The surface this nanobody covers on XisI, a protein from Cyanophyceae, runs from a polar helix, across a loop, onto a largely nonpolar stretch of sheet. Every structure and outcome here was computed, with effects on binding inferred from models of the complex, not measured.

The target sequence was: MDRLDQQREAIHSVLQAHLQIAERNRDRTPIETFALTNAATDDYFLLATDYKAGQRVYGVLVHLRLHDGKIVVEQNNVEDFIEDLIDLGVPEDELVTGSEPGDRAPRQISV

The starting nanobody, numbered sequentially along its chain, was: EVQLVESGGGLVQAGGSLRLSCVASGISFSYYGMAWYRQPPGNERDWVATIIVDIISEADSVKGRFTVSRDNAKNTLYLQMNSLEPEDTATYYCWDEKTDIWGQGTLVTVSS

Here is the predicted structure of the unmutated complex.
């Protein structure tokens, strides 16, 4: 399994763990949590949503992007998300913040 | 070990205000989801408000009167309670979604 596939599997595993937390607790809060992924761009989101004042609103818990062998952390509001990736075997030197020079990922276009 | 400790409860006259605090300790404080619940005397525990990231949802009975906020640097969740009514009398509990752990509660008594 190549490095990119290992990164995708780790991200998917951590997303699923957090989705299971949300599912376990869905009857305790009206706020819903879900994942949104785009394999063509390698964008991975964990989102919260609620219906407030007649409108659907969203909050970004996590946004990760794969670029140039790195996991680019564009947004992270889940403090242990990165630690969970490391615990699954993602090397710390593969994790970068979205403010790094050249961290805007080119799109991977599936054909 | 994760521990949640509520404080700030007490006796207050109707129309008054209180600010409750919930301090988390023991492991990395998760910003995932935290909530306030309350248990009126002789009744079941009722949901009051939840915060996830910057999304806040409140029960209809407290909307416009109670405000939830979070200070991540202090690992503290707050409940600002304004325009208190005798029906708000309850033990107030903090709950952490990730760990499914509750605090011990803090008693709020609203007198006429």
């Amino acid at each position: 399994m190549d490095r990119l596939d290992q990164q995708r599997e780790a991200i998917h595993s951590v997303l699923q763990a957090h989705l299971q937390i949300a599912e376990r607790n869905r009857d305790r809060t009206p706020i819903e949590t879900f994942a949104l992924t785009n394999a063509a761009t390698d964008d991975y989101f964990l989102l919260a949503t609620d219906y407030k004042a007649g409108q659907r609103v969203y909050g970004v818990l996590v946004h990760l992007r794969l670029h140039d062998g790195k996991i680019v952390v564009e947004q992270n509001n889940v403090e242990d998300f990165i630690e969970d990736l490391i615990d699954l075997g993602v090397p710390e030197d593969e994790l970068v913040t979205g403010s790094e020079p050249g961290d805007r990922a080119p799109r991977q276009i599936s054909v | 070990e994760v521990q949640l400790v509520e404080s700030g409860g007490g006796l207050v006259q109707a129309g008054g205000s209180l600010r409750l605090s919930c301090v988390a300790s023991g492991i990395s404080f998760s910003y995932y989801g935290m909530a306030w619940y309350r248990q009126p005397p002789g009744n079941e525990r009722d949901w009051v408000a939840t915060i996830i990231v910057d999304i806040i949802s409140e029960a209809d009975s407290v909307k416009g009167r109670f405000t939830v906020s979070r200070d991540n640097a202090k690992n503290t969740l707050y409940l600002q309670m304004n325009s208190l009514e005798p029906e708000d009398t309850a033990t107030y509990y903090c709950w952490d979604e990730k760990t499914d752990i509750w605090g011990q509660g803090t008693l709020v008594t609203v007198s006429s």

At the outset, the binder's CDR1 lay by target H18 and N77, and its CDR2 covered target I31 and the strands carrying A48, D50 and L61. Its CDR3 met the helix at target R24, N25 and R28. Each variant was made from the best design so far, the parent, and compared with it. All mutations were in the binder.

The first variant combined S28→H in CDR1 with I52→E in CDR2, and was predicted to bind more tightly. Position 28 only grazed target E79 either way. Glutamate at 52 kept the contact with target I31, traded L61 for A48 and hydrogen-bonded to T33, while binder Y32 gained a hydrogen bond to target H18. The new bonds may have helped, though neither mutation was tested alone. This became the parent.

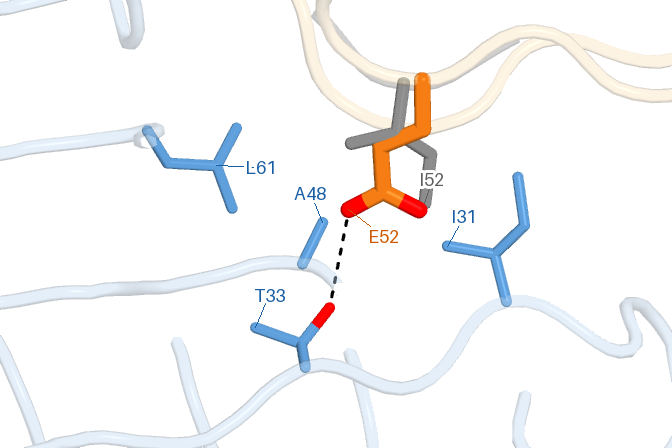
I52→E beside target I31, T33, A48 and L61, with the old side chain gray, the new one orange and target residues blue. Throughout, dashed lines are the polar contacts of just the one model drawn; only those that persist from model to model count as bonds in the text.

With I55→V in CDR2, the modelled interaction got weaker. Valine, one carbon shorter, still reached target I31, A48 and Y58 but lost T49, V57 and G59, which suggested that isoleucine filled this patch of sheet better. The parent stayed.

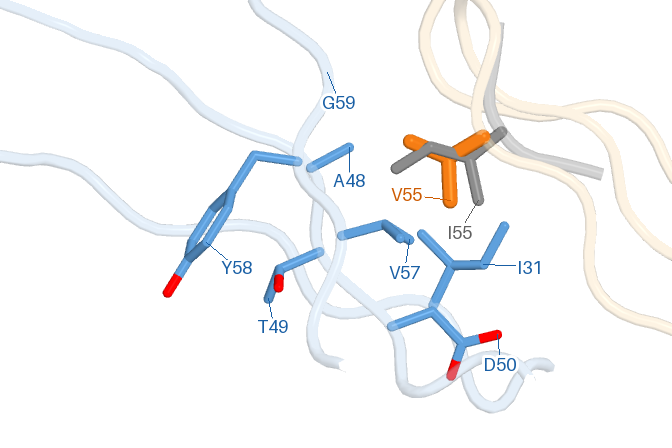
I55→V with target I31, A48, V57, Y58 and G59.

S30→G, Y32→F, E52→L and E97→T, spread over all three CDRs, left predicted affinity about the same. Position 30 stayed peripheral. F32, lacking a hydroxyl, lost the hydrogen bond to target H18 and lay against N77, V78 and E79. L52 exchanged the T33 bond for nonpolar contact with target L61, and T97 kept the backbone bonds to target R24 and N25. Gains and losses may have cancelled, and none of these was kept.

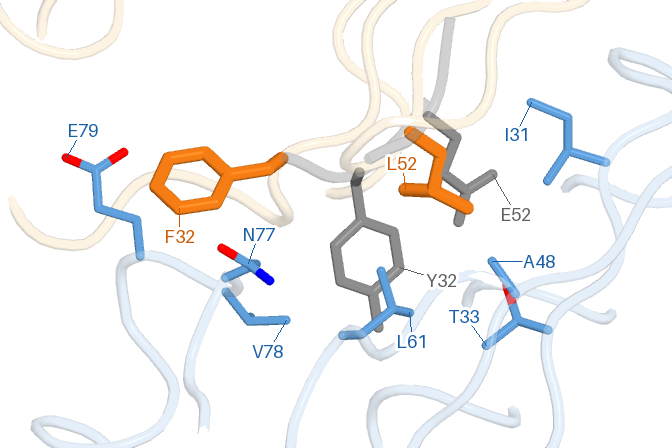
Y32→F and E52→L with target I31, T33, L61, N77, V78 and E79.

A variant carrying F29→Y, V53→T, I56→M and W95→G was expected to be a much weaker binder. It had no reliable docking, so only the parent's contacts offered clues. In CDR3, W95 had rested against target N25 and R28, which glycine could hardly replace, and in CDR2, V53 had covered target G59, V60 and L61. No single cause could be isolated.

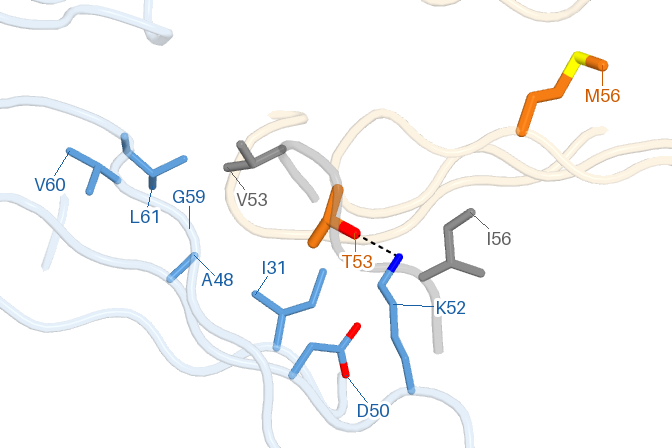
V53→T and I56→M with target K52, G59, V60 and L61.

Pairing Y32→W with S57→V was expected to reduce affinity. Tryptophan touched target H18, I21, T33 and L61 but lost the hydrogen bond to H18. In CDR2, valine put a nonpolar group against target D50, where serine had made a hydrogen bond. Either polar loss could have mattered, and the pair was dropped.

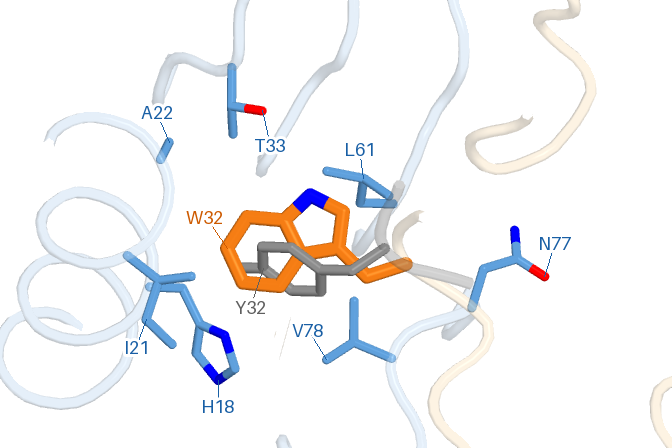
Y32→W with target H18, I21, T33 and L61.

Y31→N in CDR1 made little difference to the modelled interaction. Asparagine kept the backbone pairing with target N77 and added a hydrogen bond to it, while binder K98 lost its backbone bond to target R24. The ring seemed dispensable, but the parent stood.

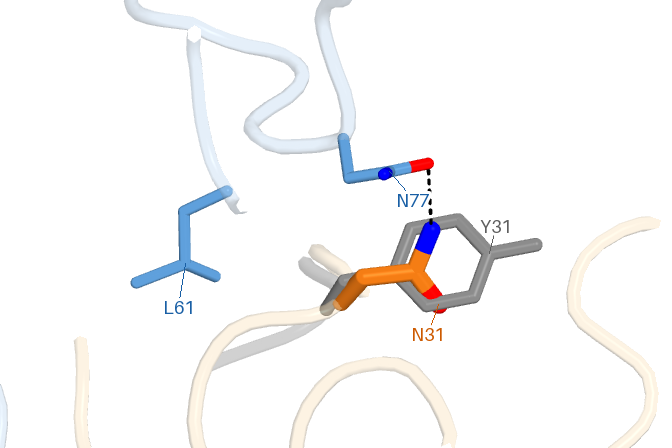
Y31→N with target L61 and N77.

After D100→T in CDR3, the modelled interface deteriorated. Aspartate had formed a salt bridge with target R28, whereas neutral threonine only brushed R24 and N25. Losing that charge pair was the likely cost, and D100 was retained.

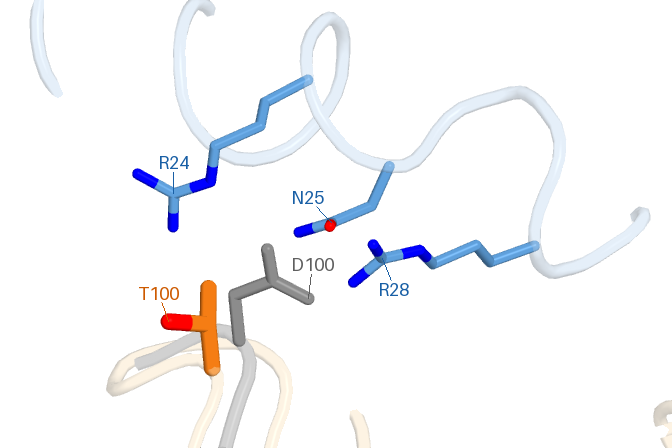
D100→T with target R24, N25 and R28.

F29→R in CDR1 was predicted to bind about as tightly as the parent. Phenylalanine had scarcely reached target E79. Arginine hydrogen-bonded to it through the backbone but formed no salt bridge, so the added charge apparently went unused. It was not adopted.

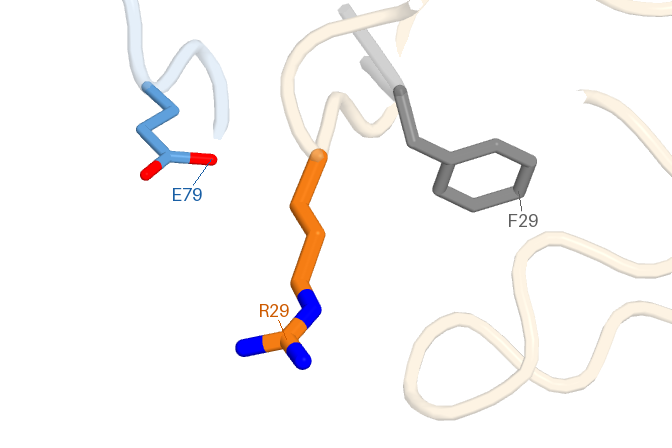
F29→R with target E79.

Y31→L together with W95→D was expected to reduce affinity sharply. The binder could not be placed with confidence. Y31 had lain against target N77, and W95 against N25 and R28. Since position 31 had already tolerated losing its ring, suspicion fell more on the small, charged residue at 95, though this remained an inference.

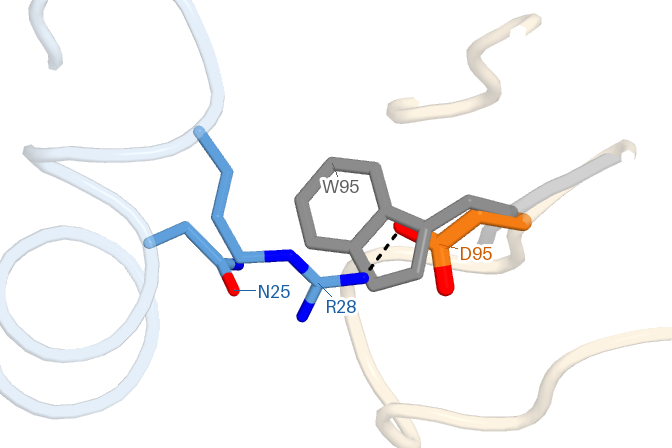
W95→D with target N25 and R28.

For F29→S with Y31→N, predicted affinity was essentially unchanged. S29 skimmed target E79 as phenylalanine had, and N31 hydrogen-bonded to target N77, this time without the backbone pairing. Neither CDR1 ring appeared essential, and the parent remained.

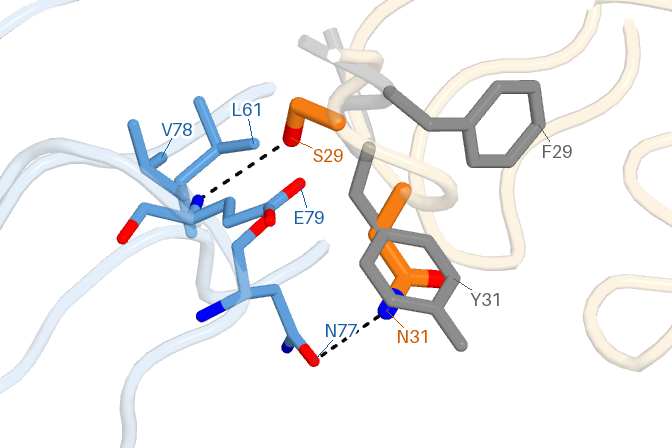
Y31→N and F29→S with target N77, V78 and E79.

The combination of S30→D, V53→L, I55→T and D100→N was predicted to bind far more weakly. No trustworthy arrangement emerged. It removed the charge that had paired with target R28 and made position 55 smaller and more polar over the sheet. Both echoed earlier losses, but the four mutations could not be separated.

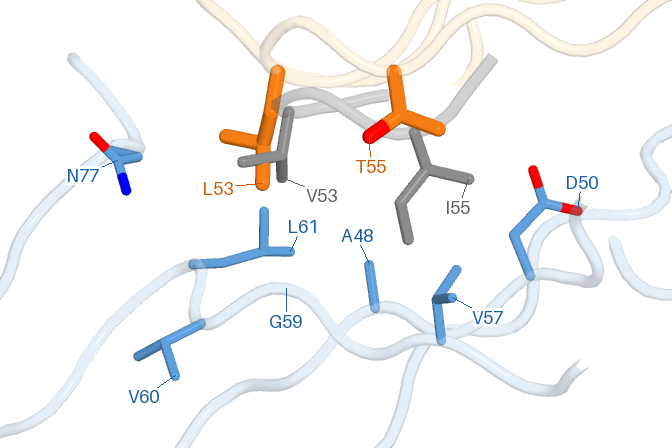
I55→T and V53→L with target A48, V57, G59, V60 and L61.

Y32→M with E97→H gave a variant expected to be a weaker binder. Methionine gave up target H18, I21 and V78 for glancing contact with L61 and N77. In CDR3, histidine touched target A22 and N25 but lost the backbone bond to R24, and binder E52 let go of target T33. The loosening was spread across the CDRs, and both mutations were discarded.

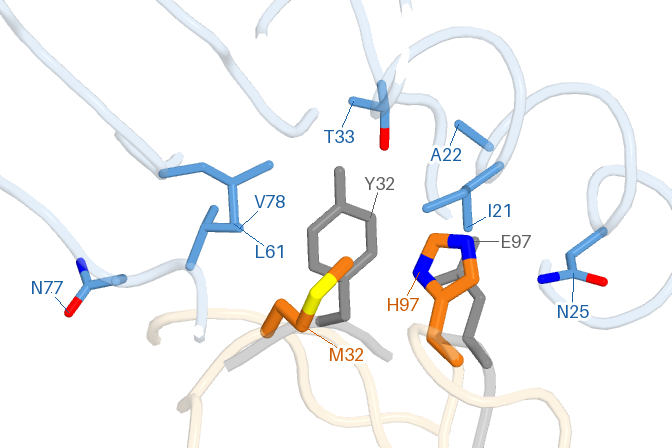
E97→H and Y32→M with target I21, A22, N25, L61 and N77.

Y32→E, on its own in CDR1, was expected to enhance affinity. Tyrosine had engaged target H18, I21 and V78. Glutamate kept V78 and hydrogen-bonded to the backbone of target E79, and binder S30 settled against E79 too. A flexible polar side chain may have suited this loop edge, although the contacts only partly explained the gain. This became the new parent.

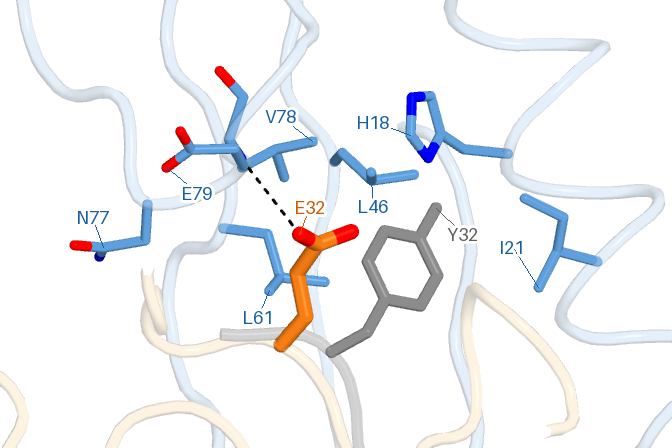
Y32→E with target H18, I21, V78 and E79.

With W95→Y in CDR3, the modelled interaction got much weaker. Tryptophan had lain against target N25 and R28. Tyrosine hydrogen-bonded to both and still leaned on R28, so the contacts did not account for so large a drop. The parent kept its tryptophan.

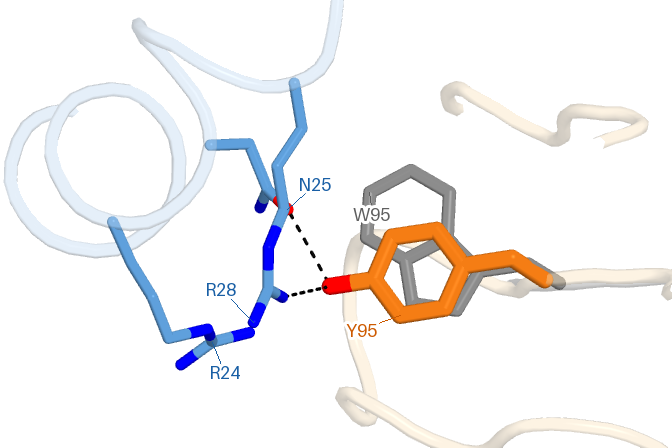
W95→Y with target R24, N25 and R28.

When Y31→N, E52→I, W95→Y and E97→L were made together, the modelled interface improved. N31 hydrogen-bonded to the backbone of target N77, and I52 restored the original nonpolar residue against target I31, A48 and L61. Y95 bonded to and lay against target R28. L97 touched target N25 and T29, with backbone bonds to R24 and N25, and binder E32 now hydrogen-bonded to target H18.

So the tyrosine that had been costly alone was accommodated in this company. Perhaps leucine supplied nearby nonpolar bulk that the smaller ring lacked, but no variant isolated that. All four mutations were carried forward in the new parent.

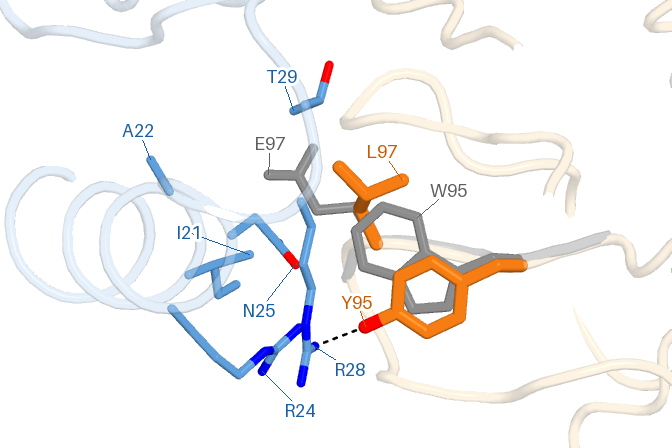
E97→L and W95→Y with target R24, N25, R28 and T29.

S57→E plus L97→Y was predicted to bind more weakly. Y97 kept leucine's contacts and added a hydrogen bond to the backbone of target R28. Glutamate at 57, however, replaced serine's hydrogen bond to target D50 with a nearby like charge. Repulsion was a plausible explanation, and the pair was set aside.

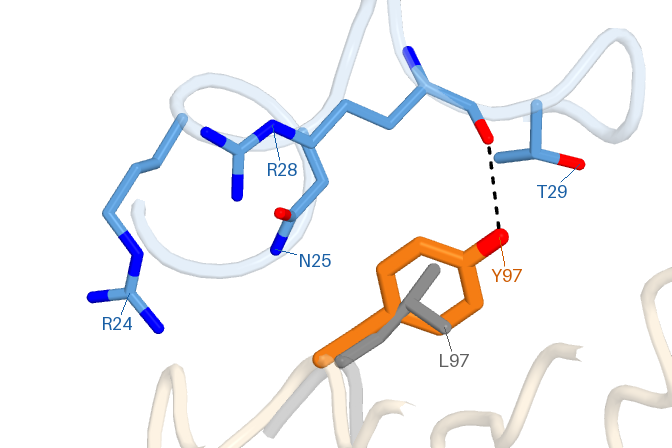
L97→Y with target R24, N25, R28 and T29.

D54→N with I55→V, both in CDR2, neither strengthened nor weakened the modelled interaction appreciably. Valine again lost target V57 and G59, though it picked up A48 and T49. Position 54, previously without a stable partner, hydrogen-bonded to the backbone of target Y58. That may have offset the shorter side chain, but the parent was unchanged.

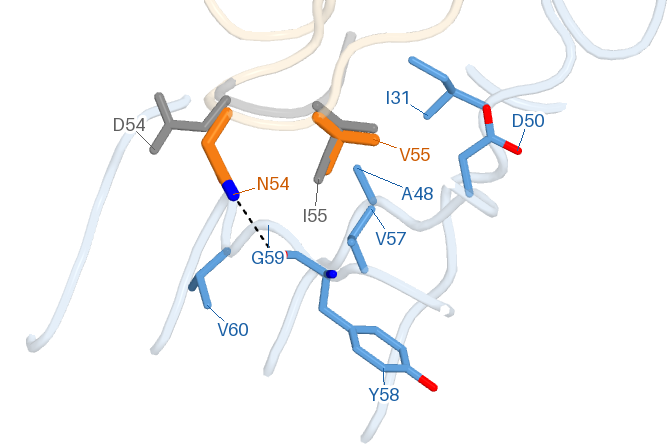
I55→V and D54→N with target I31, A48, V57, Y58 and G59.

F29→N, S30→G, I55→G and S57→D together were expected to reduce affinity greatly. The prediction settled on no convincing complex. Positions 29 and 30 had contributed little contact, so the likelier causes lay in CDR2: glycine removed the side chain covering target I31 and V57 to G59, and aspartate would have put an acid beside target D50.

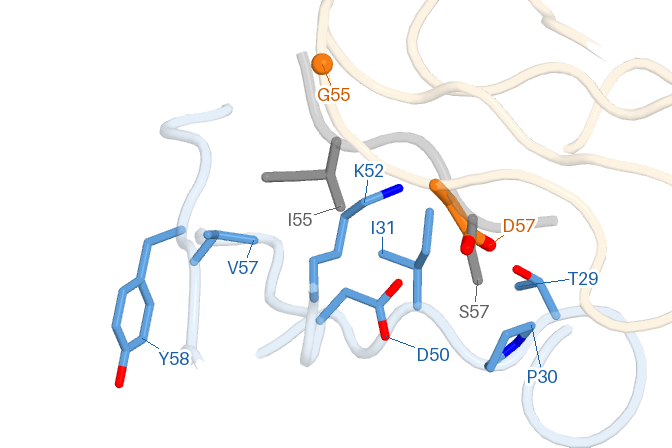
I55→G and S57→D, laid onto the parent's pose, with target I31, D50, V57 and Y58.

With F29→A, E32→A, Y95→R and D100→E, the modelled interface deteriorated severely. A29 made no lasting contact, and A32 lost the hydrogen bond to target H18. R95 bonded to target N25 but brought a positive charge near R28, while E100 formed its salt bridge with target R24 instead of R28. Losing both favorable partners of R28 may have contributed, and the variant was not kept.

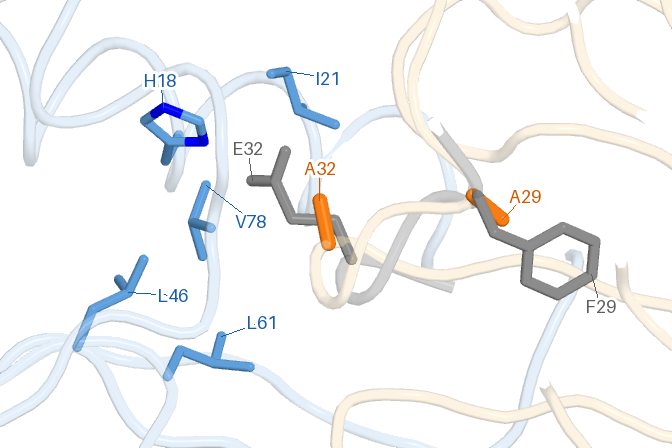
E32→A and F29→A with target H18, I21, L61 and V78.

The best design overall was therefore the parent carrying S28→H, Y31→N, Y32→E, W95→Y and E97→L, with position 52 back at isoleucine. Its interface was modelled with confidence, and it was predicted to bind far more tightly than the starting nanobody.

Its sequence was: EVQLVESGGGLVQAGGSLRLSCVASGIHFSNEGMAWYRQPPGNERDWVATIIVDIISEADSVKGRFTVSRDNAKNTLYLQMNSLEPEDTATYYCYDLKTDIWGQGTLVTVSS

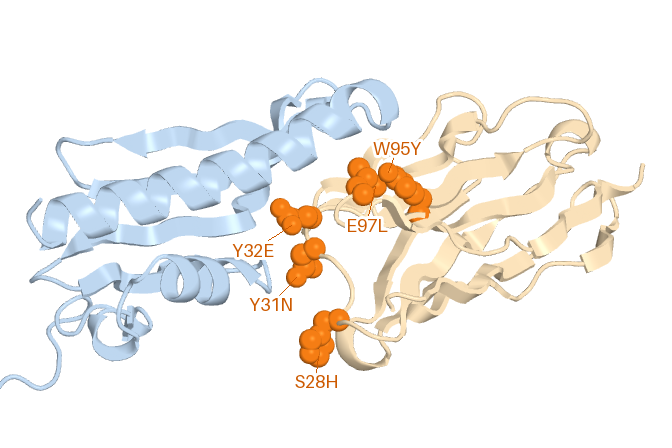
The final complex, with the target pale blue, the binder pale orange and side chains that differ from the start as orange spheres.

So what did this target want? Along its helix, the predictions favored an aromatic residue at binder position 95 against target R28, with aspartate at 100 pairing with the same arginine. Tyrosine served at 95 only alongside other mutations, including leucine at 97. The backbone at 97 bonded to target R24 and N25, and binder K98, never varied, paired with target D80.

Over the sheet, the predictions favored nonpolar side chains at binder 53 and 55, preferably isoleucine at 55, while 52 accepted isoleucine, leucine or glutamate. Position 57 fared best as a small hydrogen-bonding serine beside target D50. In CDR1, they favored glutamate at 32, within reach of target H18 and the E79 backbone, and accepted tyrosine or asparagine at 31 against target N77. Positions 29 and 30 seemed comparatively permissive.

The things to avoid, on these predictions, were removing the charge at binder 100 or shrinking 55 without compensation. On the less direct evidence of combined mutations, they also included a nonaromatic residue at 95, a positive charge beside target R28 and an acid beside target D50.